Q: The target is YcnE, a putative monooxygenase from unclassified Chloroflexota.

Its sequence is: MIMITGNFAIVPSRRGEFLAFARELVEQERDTPGCLAFAIYEDVTRENHFLMLEQWADSEALDHHTATPEFDQNDSALNSFIDGEPGWDEYEFDA

The starting nanobody is: EVQLVESGGGVVQPGGSLRLSCVASRIDSRIIRLAWYRQTPGNQRDWLATISKKGTATYADSVKGRFTVSRDNAKNTVYLQMNSLRPEDTALYYCRDGPYAYWGQGTLVTVSS

Structure prediction before any mutation:
Amino acid sequence: MIMITGNFAIVPSRRGEFLAFARELVEQERDTPGCLAFAIYEDVTRENHFLMLEQWADSEALDHHTATPEFDQNDSALNSFIDGEPGWDEYEFDA
Amino acid sequence: EVQLVESGGGVVQPGGSLRLSCVASRIDSRIIRLAWYRQTPGNQRDWLATISKKGTATYADSVKGRFTVSRDNAKNTVYLQMNSLRPEDTALYYCRDGPYAYWGQGTLVTVSS
């Protein structure tokens, strides 16, 4: 299993748009084959700072999904909200 | 953000071999997990192989046994060794650092007799 973490801040003036986008994104991604978990959390001490947490069955499921035009469209939209440099990481584990 | 440059493409006969390279262009950029894809005109990009942060390799069935992905963290470089090449392997080949990096220009592989 693979865990992907993403940390980012959003442009404050676009918070409402981002939250609407994020709700749709989470619902779509949870229905993707091989997606075991997908959630976006806000840091309670830093407004507009988020953790995206993803869990995927394997690399094939994740990387096949990320090659689709739908993914590219959602990734472009997500990036349009981001303020500054996002960070991300990968963790592998057996389960 | 990681900026990656694909290289090593070229023209090769069926049954031949090529080694592609994917190099991070920024000094402060580190490849976390890297996937290789290929694309023919009018089609979506096909996933081929991934090498994880800790070096675990996975392959699409279409290339399993013929292609090998490897990484050299000291050089911030990932390789795709392609053996037993076939005409249907002709495509533009891309690498991407995880699910959130931008697509590069790719490197062209042509397999023709």

What is the site like?

A: It spans a helical stretch and nearby strands, where acidic target residues such as Asp63, Asp72 and Glu90 lie around the aromatic Phe71 and Trp88. Structures and outcomes here all come from computer prediction, not measurement. Numbering runs sequentially along each chain, with no antibody scheme.

Q: What happens with binder edits K54R in CDR2 and G98V and A101G in CDR3?

A: Predicted binding is improved, and this mutant becomes the baseline. Lys54 only rests against the target's Glu92, whereas Arg54 also hydrogen-bonds to that residue's backbone and forms a salt bridge with target Asp94. Gly98 grazes target Trp88, while Val98 lays a nonpolar side chain against target Thr66 and Phe71. Ala101 has no steady partner, and Gly101 just brushes target Asp75 and Asn79. The pose also shifts, and no single edit can take the credit.

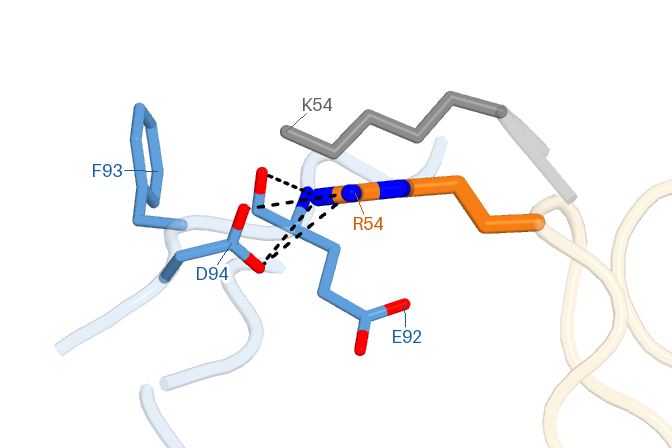
K54R near target Glu92, Phe93 and Asp94, with the old side chain gray, the new one orange and target residues blue. Here and below, any dashes link polar atoms that lie close in one sampled model; the text counts only contacts that most of the models share.

Q: What about R33H in CDR1, with R54L and G101H?

A: This mutant scores far below the baseline. It cannot be placed reliably, so its new contacts are unknown. The binder's Arg33 forms salt bridges with target Asp63 and Glu90 and a hydrogen bond with target Ser59. Histidine, shorter and mostly neutral, probably cannot span those partners, though the other edits may contribute.

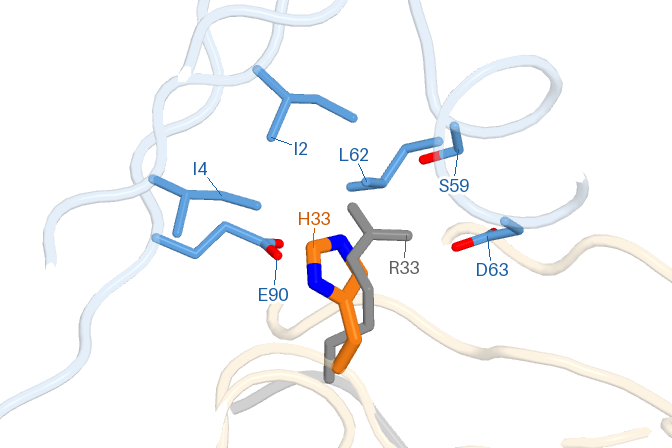
R33H overlaid on the baseline pose, among target Ser59, Asp63 and Glu90.

Q: And R33Y, T56I and R96L, one in each CDR?

A: The calculation strongly disfavors them and settles on no dependable pose. Besides Arg33, the binder gives up Arg96, which pairs with target Asp72 and Asp75. Its Thr56 only skims the surface, so the loss of positive charges facing an acidic site is the likelier cause.

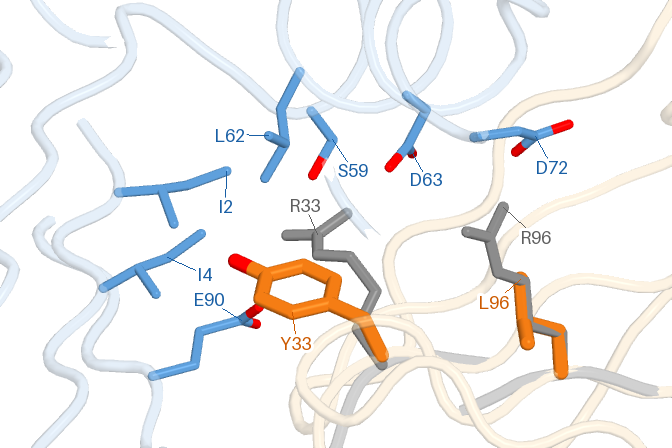
R33Y and R96L on the baseline pose, with target Asp63, Asp72 and Glu90.

Q: How do R54L and T58S, both in CDR2, fare?

A: Predicted binding is greatly reduced. Leu54 still leans on target Glu92 but lacks arginine's hydrogen bond and salt bridge. Ser58 keeps threonine's hydrogen bond to target Asp63 but, a methyl group smaller, loses contact with target Glu60. The binder's framework Trp47 also parts from target His64. This mutant cannot show which loss matters most.

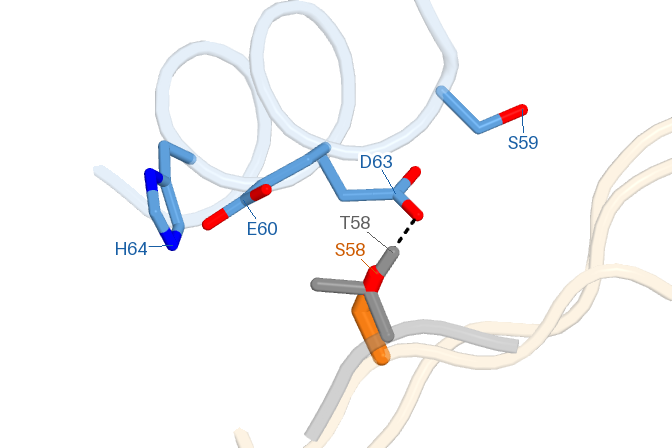
T58S beside target Ser59, Glu60, Asp63 and His64.

Q: What if R33Y comes with T56D and Y102V?

A: That is predicted to be very harmful, and no trustworthy arrangement emerges. The binder's Thr56 and Tyr102 make only glancing contacts in the baseline, so suspicion falls on losing the Arg33 salt bridges. Asp56 may add repulsion by bringing a negative charge near target Glu92.

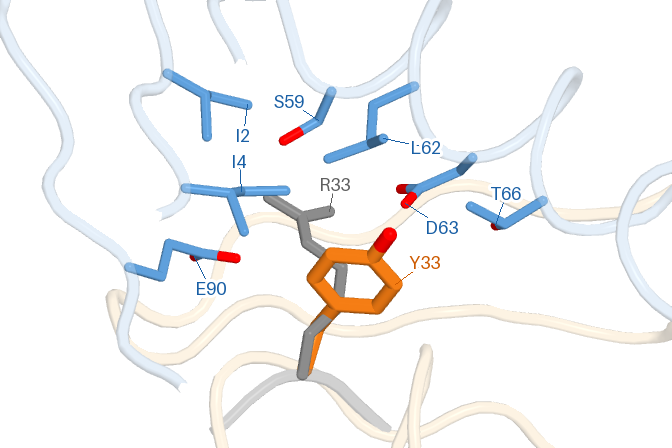
R33Y superimposed on the baseline pose, near target Leu62, Asp63 and Glu90.

Q: What do T58V and G101R do?

A: The mutant scores below the baseline. Arg101 reaches much farther than glycine, forming salt bridges with target Glu54 and Asp75 and lying against target Phe71 and Trp88. Val58, however, lacks the hydroxyl that bonds to target Asp63 and meets target Ser59 instead. Other contacts rearrange too, so new salt bridges do not guarantee a net gain.

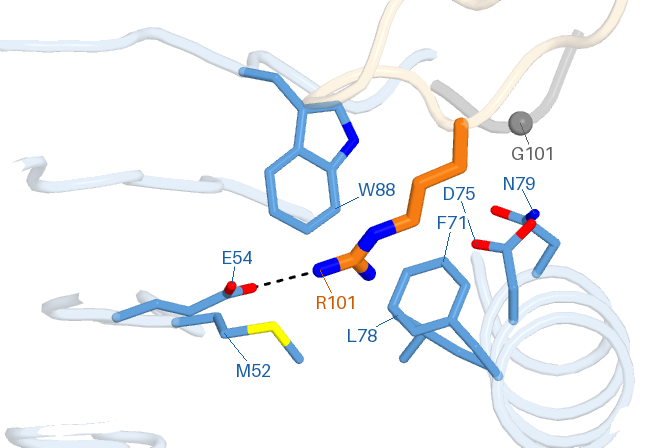
G101R among target Glu54, Phe71, Asp75 and Trp88.

Q: How about R33M, T58R and Y100N?

A: They are heavily disfavored by the calculation, and the binder's position is unresolved. Methionine is long but lacks the charge of Arg33, and Arg58 replaces a compact partner of target Asp63. In CDR3, Asn100 gives up the ring that covers target Pro86 and Trp88. Any of these could be responsible.

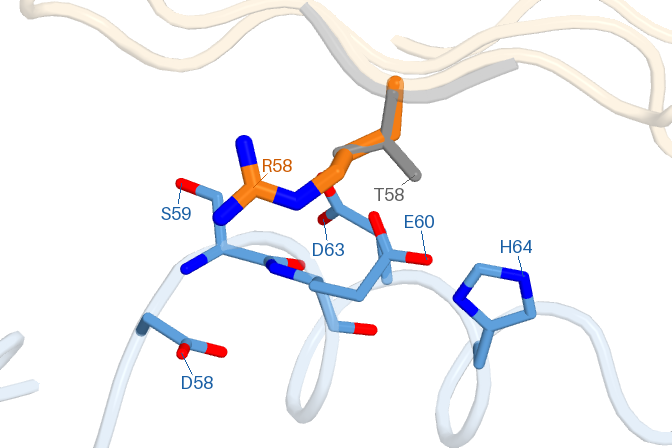
T58R placed on the baseline pose, by target Ser59, Glu60 and Asp63.

Q: And S52H, R54K and G101Y?

A: Predicted binding is sharply reduced, with no reliable pose to inspect. Lys54 merely restores the starting residue, which points toward the other edits. The binder's Ser52 sits close to target Glu90 and Glu92, and its Gly101 close to target Asp75 and Asn79. Rigid rings may be hard to accommodate at either spot.

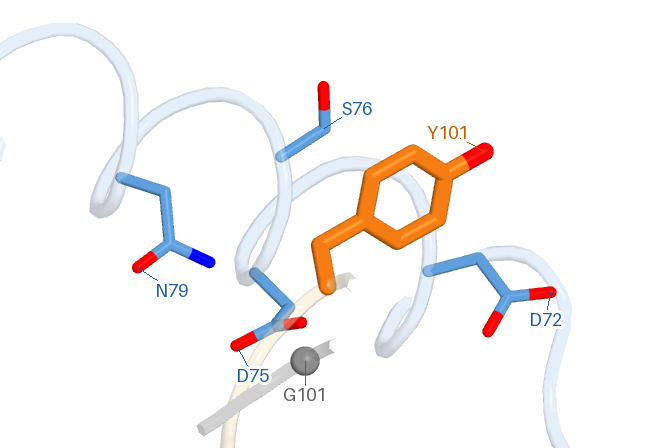
G101Y with target Asp72, Asp75, Ser76 and Asn79.

Q: What comes of I32L, Y100F and Y102F?

A: These are predicted to be harmful. Ile32 in CDR1 touches target Trp88 and Glu90, while Leu32 holds no lasting contact. Phe100 stays against target Pro86 and Trp88 but loses the tyrosine residue's hydrogen bonds to target Asn79 and the Trp88 backbone. Phe102 loses an already faint contact, and the binder's Lys53 drops its bonds to target Asp89 and Glu90. Even conservative edits can apparently unsettle polar contacts elsewhere.

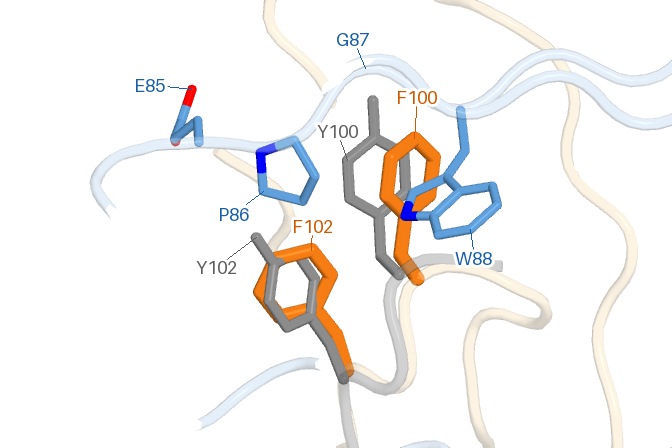
Y100F and Y102F alongside target Glu85, Pro86, Gly87 and Trp88.

Q: What is the result for K53L, R96D and Y100F?

A: It scores far below the baseline, and the docking is too uncertain to read. Asp96 puts a negative charge where arginine pairs with target Asp72 and Asp75, plausibly turning attraction into repulsion. Leu53 cannot keep lysine's salt bridge to target Asp89, and Phe100 lacks tyrosine's hydroxyl.

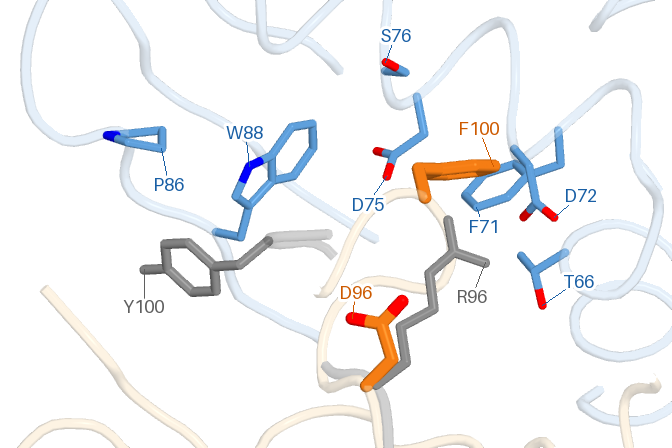
Y100F and R96D overlaid on the baseline pose, with target Asp72, Asp75, Pro86 and Trp88.

Q: What about S52T with Y102D?

A: The pair is strongly disfavored by the calculation. Thr52, like serine, only grazes target Glu92, and Asp102 loses tyrosine's light touch on target Glu85 and Pro86. The pose shifts, bringing the binder's framework Tyr37 against target Asp63 and Ala67. Added negative charge may be unwelcome, but the contacts do not explain so large a drop.

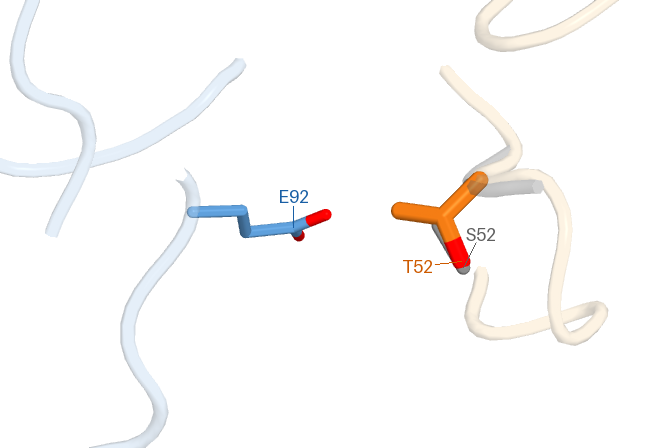
S52T near target Glu92, with the baseline binder laid onto the mutant's pose.

Q: And I32K, T58N and R96H?

A: Together they are predicted to be very harmful. In a shifted pose, His96 has no steady partner, so the salt bridges to target Asp72 and Asp75 are gone. Asn58 loses the hydrogen bond to target Asp63 and merely brushes target Ser59, while Lys32 trades target Trp88 and Glu90 for Asp89. A looser hold on the target's helical stretch is a reasonable inference.

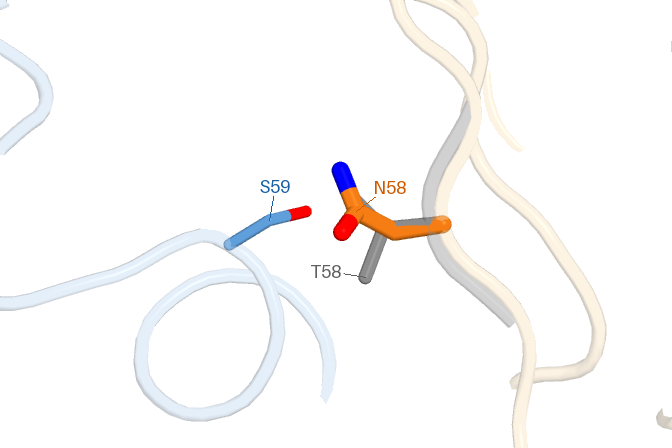
T58N beside target Ser59, with the baseline binder superimposed on the mutant's pose.

Q: How does CDR3 respond to P99A, G101P and Y102I?

A: Predicted binding is greatly reduced, and no convincing complex appears. In the baseline, the binder's Pro99 rests on target Trp88 and bonds to it through the backbone. Removing that proline and putting another in place of a flexible glycine probably changes the shapes the loop can take.

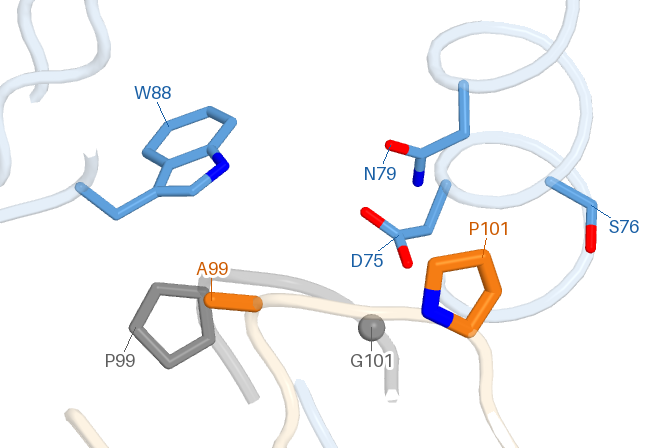
P99A and G101P near target Asp75, Asn79 and Trp88.

Q: What about P99F and Y100W in the same loop?

A: They are predicted to be harmless, scoring about level with the baseline, and are not carried forward. Phe99 keeps proline's contacts with target Trp88 and also reaches the nonpolar target residues Ile4 and Leu62. Trp100 covers target Glu85, Pro86 and Trp88 but loses the hydrogen bonds of Tyr100. A gain and a loss may be cancelling.

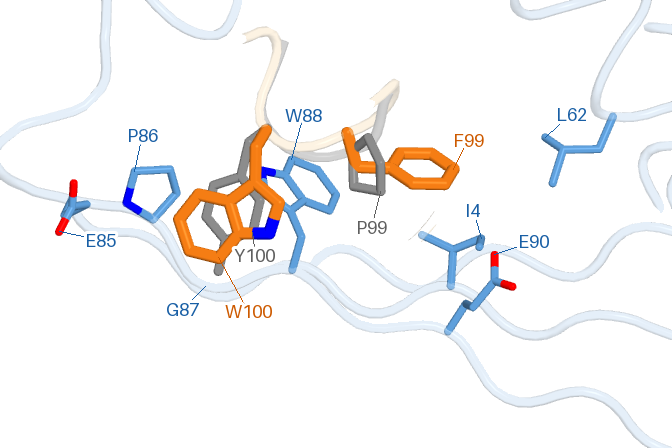
Y100W and P99F among target Ile4, Leu62, Pro86 and Trp88.

Q: And P99F paired with I32R?

A: This mutant scores above the baseline and replaces it. Where proline meets only target Trp88, Phe99 nestles among target Ile4, Leu62, Phe71 and Trp88 and preserves the backbone hydrogen bond. The binder's Tyr100 adds contact with target Gly87 and its Ser52 bonds to target Glu92, though its Lys53 loses a salt bridge. Arg32 touches less than isoleucine does, just skimming target Trp88. Filling the hydrophobic patch therefore seems the likelier benefit, although neither edit is isolated.

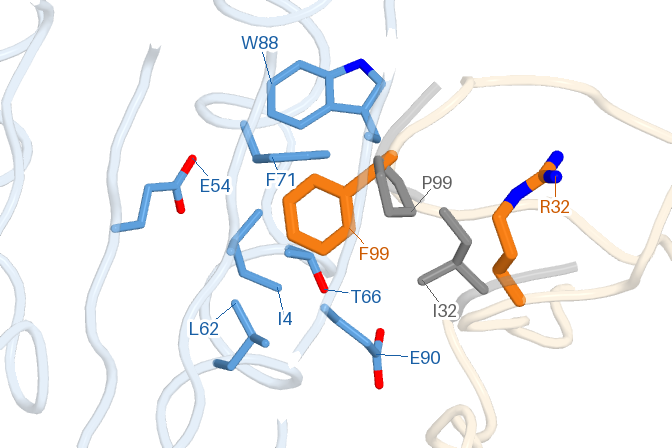
P99F and I32R with target Ile4, Leu62, Phe71 and Trp88.

Q: From that baseline, what do R32K, R33V and Y59D do?

A: The calculation disfavors them by a wide margin and leaves the pose in doubt. The binder's Arg32 and Tyr59 hardly engage the target, but short, neutral Val33 cannot replace the salt bridges to target Asp63 and Glu90. That is the likeliest cause, perhaps compounded by the negative charge of Asp59.

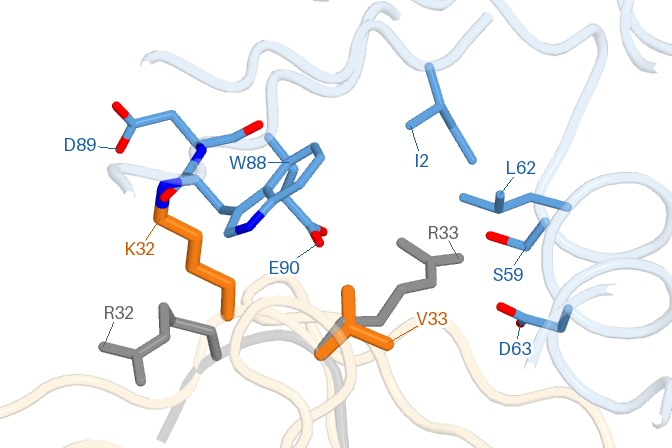
R33V and R32K on the baseline pose, near target Asp63, Trp88 and Glu90.

Q: What happens with L34M in CDR1 and R54A?

A: Predicted binding is essentially unchanged, and the baseline stays. Neither leucine nor methionine at binder position 34 has a steady target contact. Ala54 loses the hydrogen bonds to target Glu92 and the salt bridge to target Asp94, and the binder's Ser52 loses its hydrogen bond too. Those contacts appear dispensable here, unless Met34 somehow compensates.

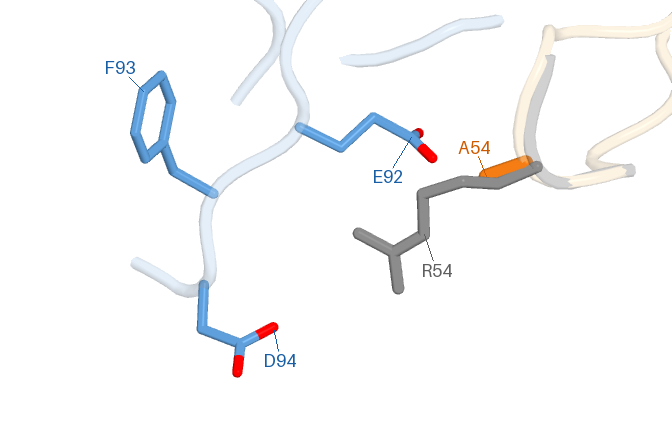
R54A next to target Glu92, Phe93 and Asp94.

Q: Which design comes out best overall?

A: The one carrying I32R, K54R, G98V, P99F and A101G, whose predicted binding is improved over the start and whose interface is modelled with confidence.

Its sequence is: EVQLVESGGGVVQPGGSLRLSCVASRIDSRIRRLAWYRQTPGNQRDWLATISKRGTATYADSVKGRFTVSRDNAKNTVYLQMNSLRPEDTALYYCRDVFYGYWGQGTLVTVSS

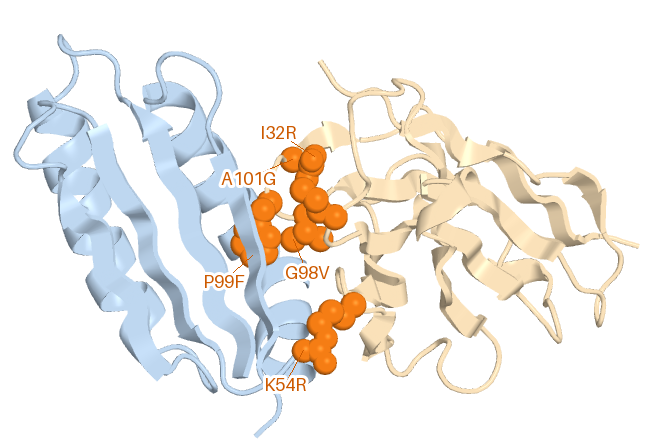
The whole complex, with the target pale blue, the binder pale orange and side chains that differ from the start as orange spheres.

Q: What does this target want from a binder?

A: The predictions favor well-placed positive charges around a hydrophobic center. The binder's Arg33 pairs with target Asp63 and Glu90, its Arg96 pairs with target Asp72 and Asp75, and its Thr58 offers target Asp63 a hydroxyl on a compact side chain. Every mutant replacing one of them scores lower, though always with other edits present. Not every salt bridge counts equally, since the binder's Arg54 can give way to alanine.

In CDR3, the favored combination is nonpolar Val98 against target Thr66 and Phe71, aromatic Phe99 in the patch around target Trp88, Tyr100 supplying both a ring and a hydrogen bond, and flexible Gly101. The predictions argue against removing the binder's Arg33 or Arg96, adding acidic residues near this already acidic surface, or enlarging binder positions 52 and 101.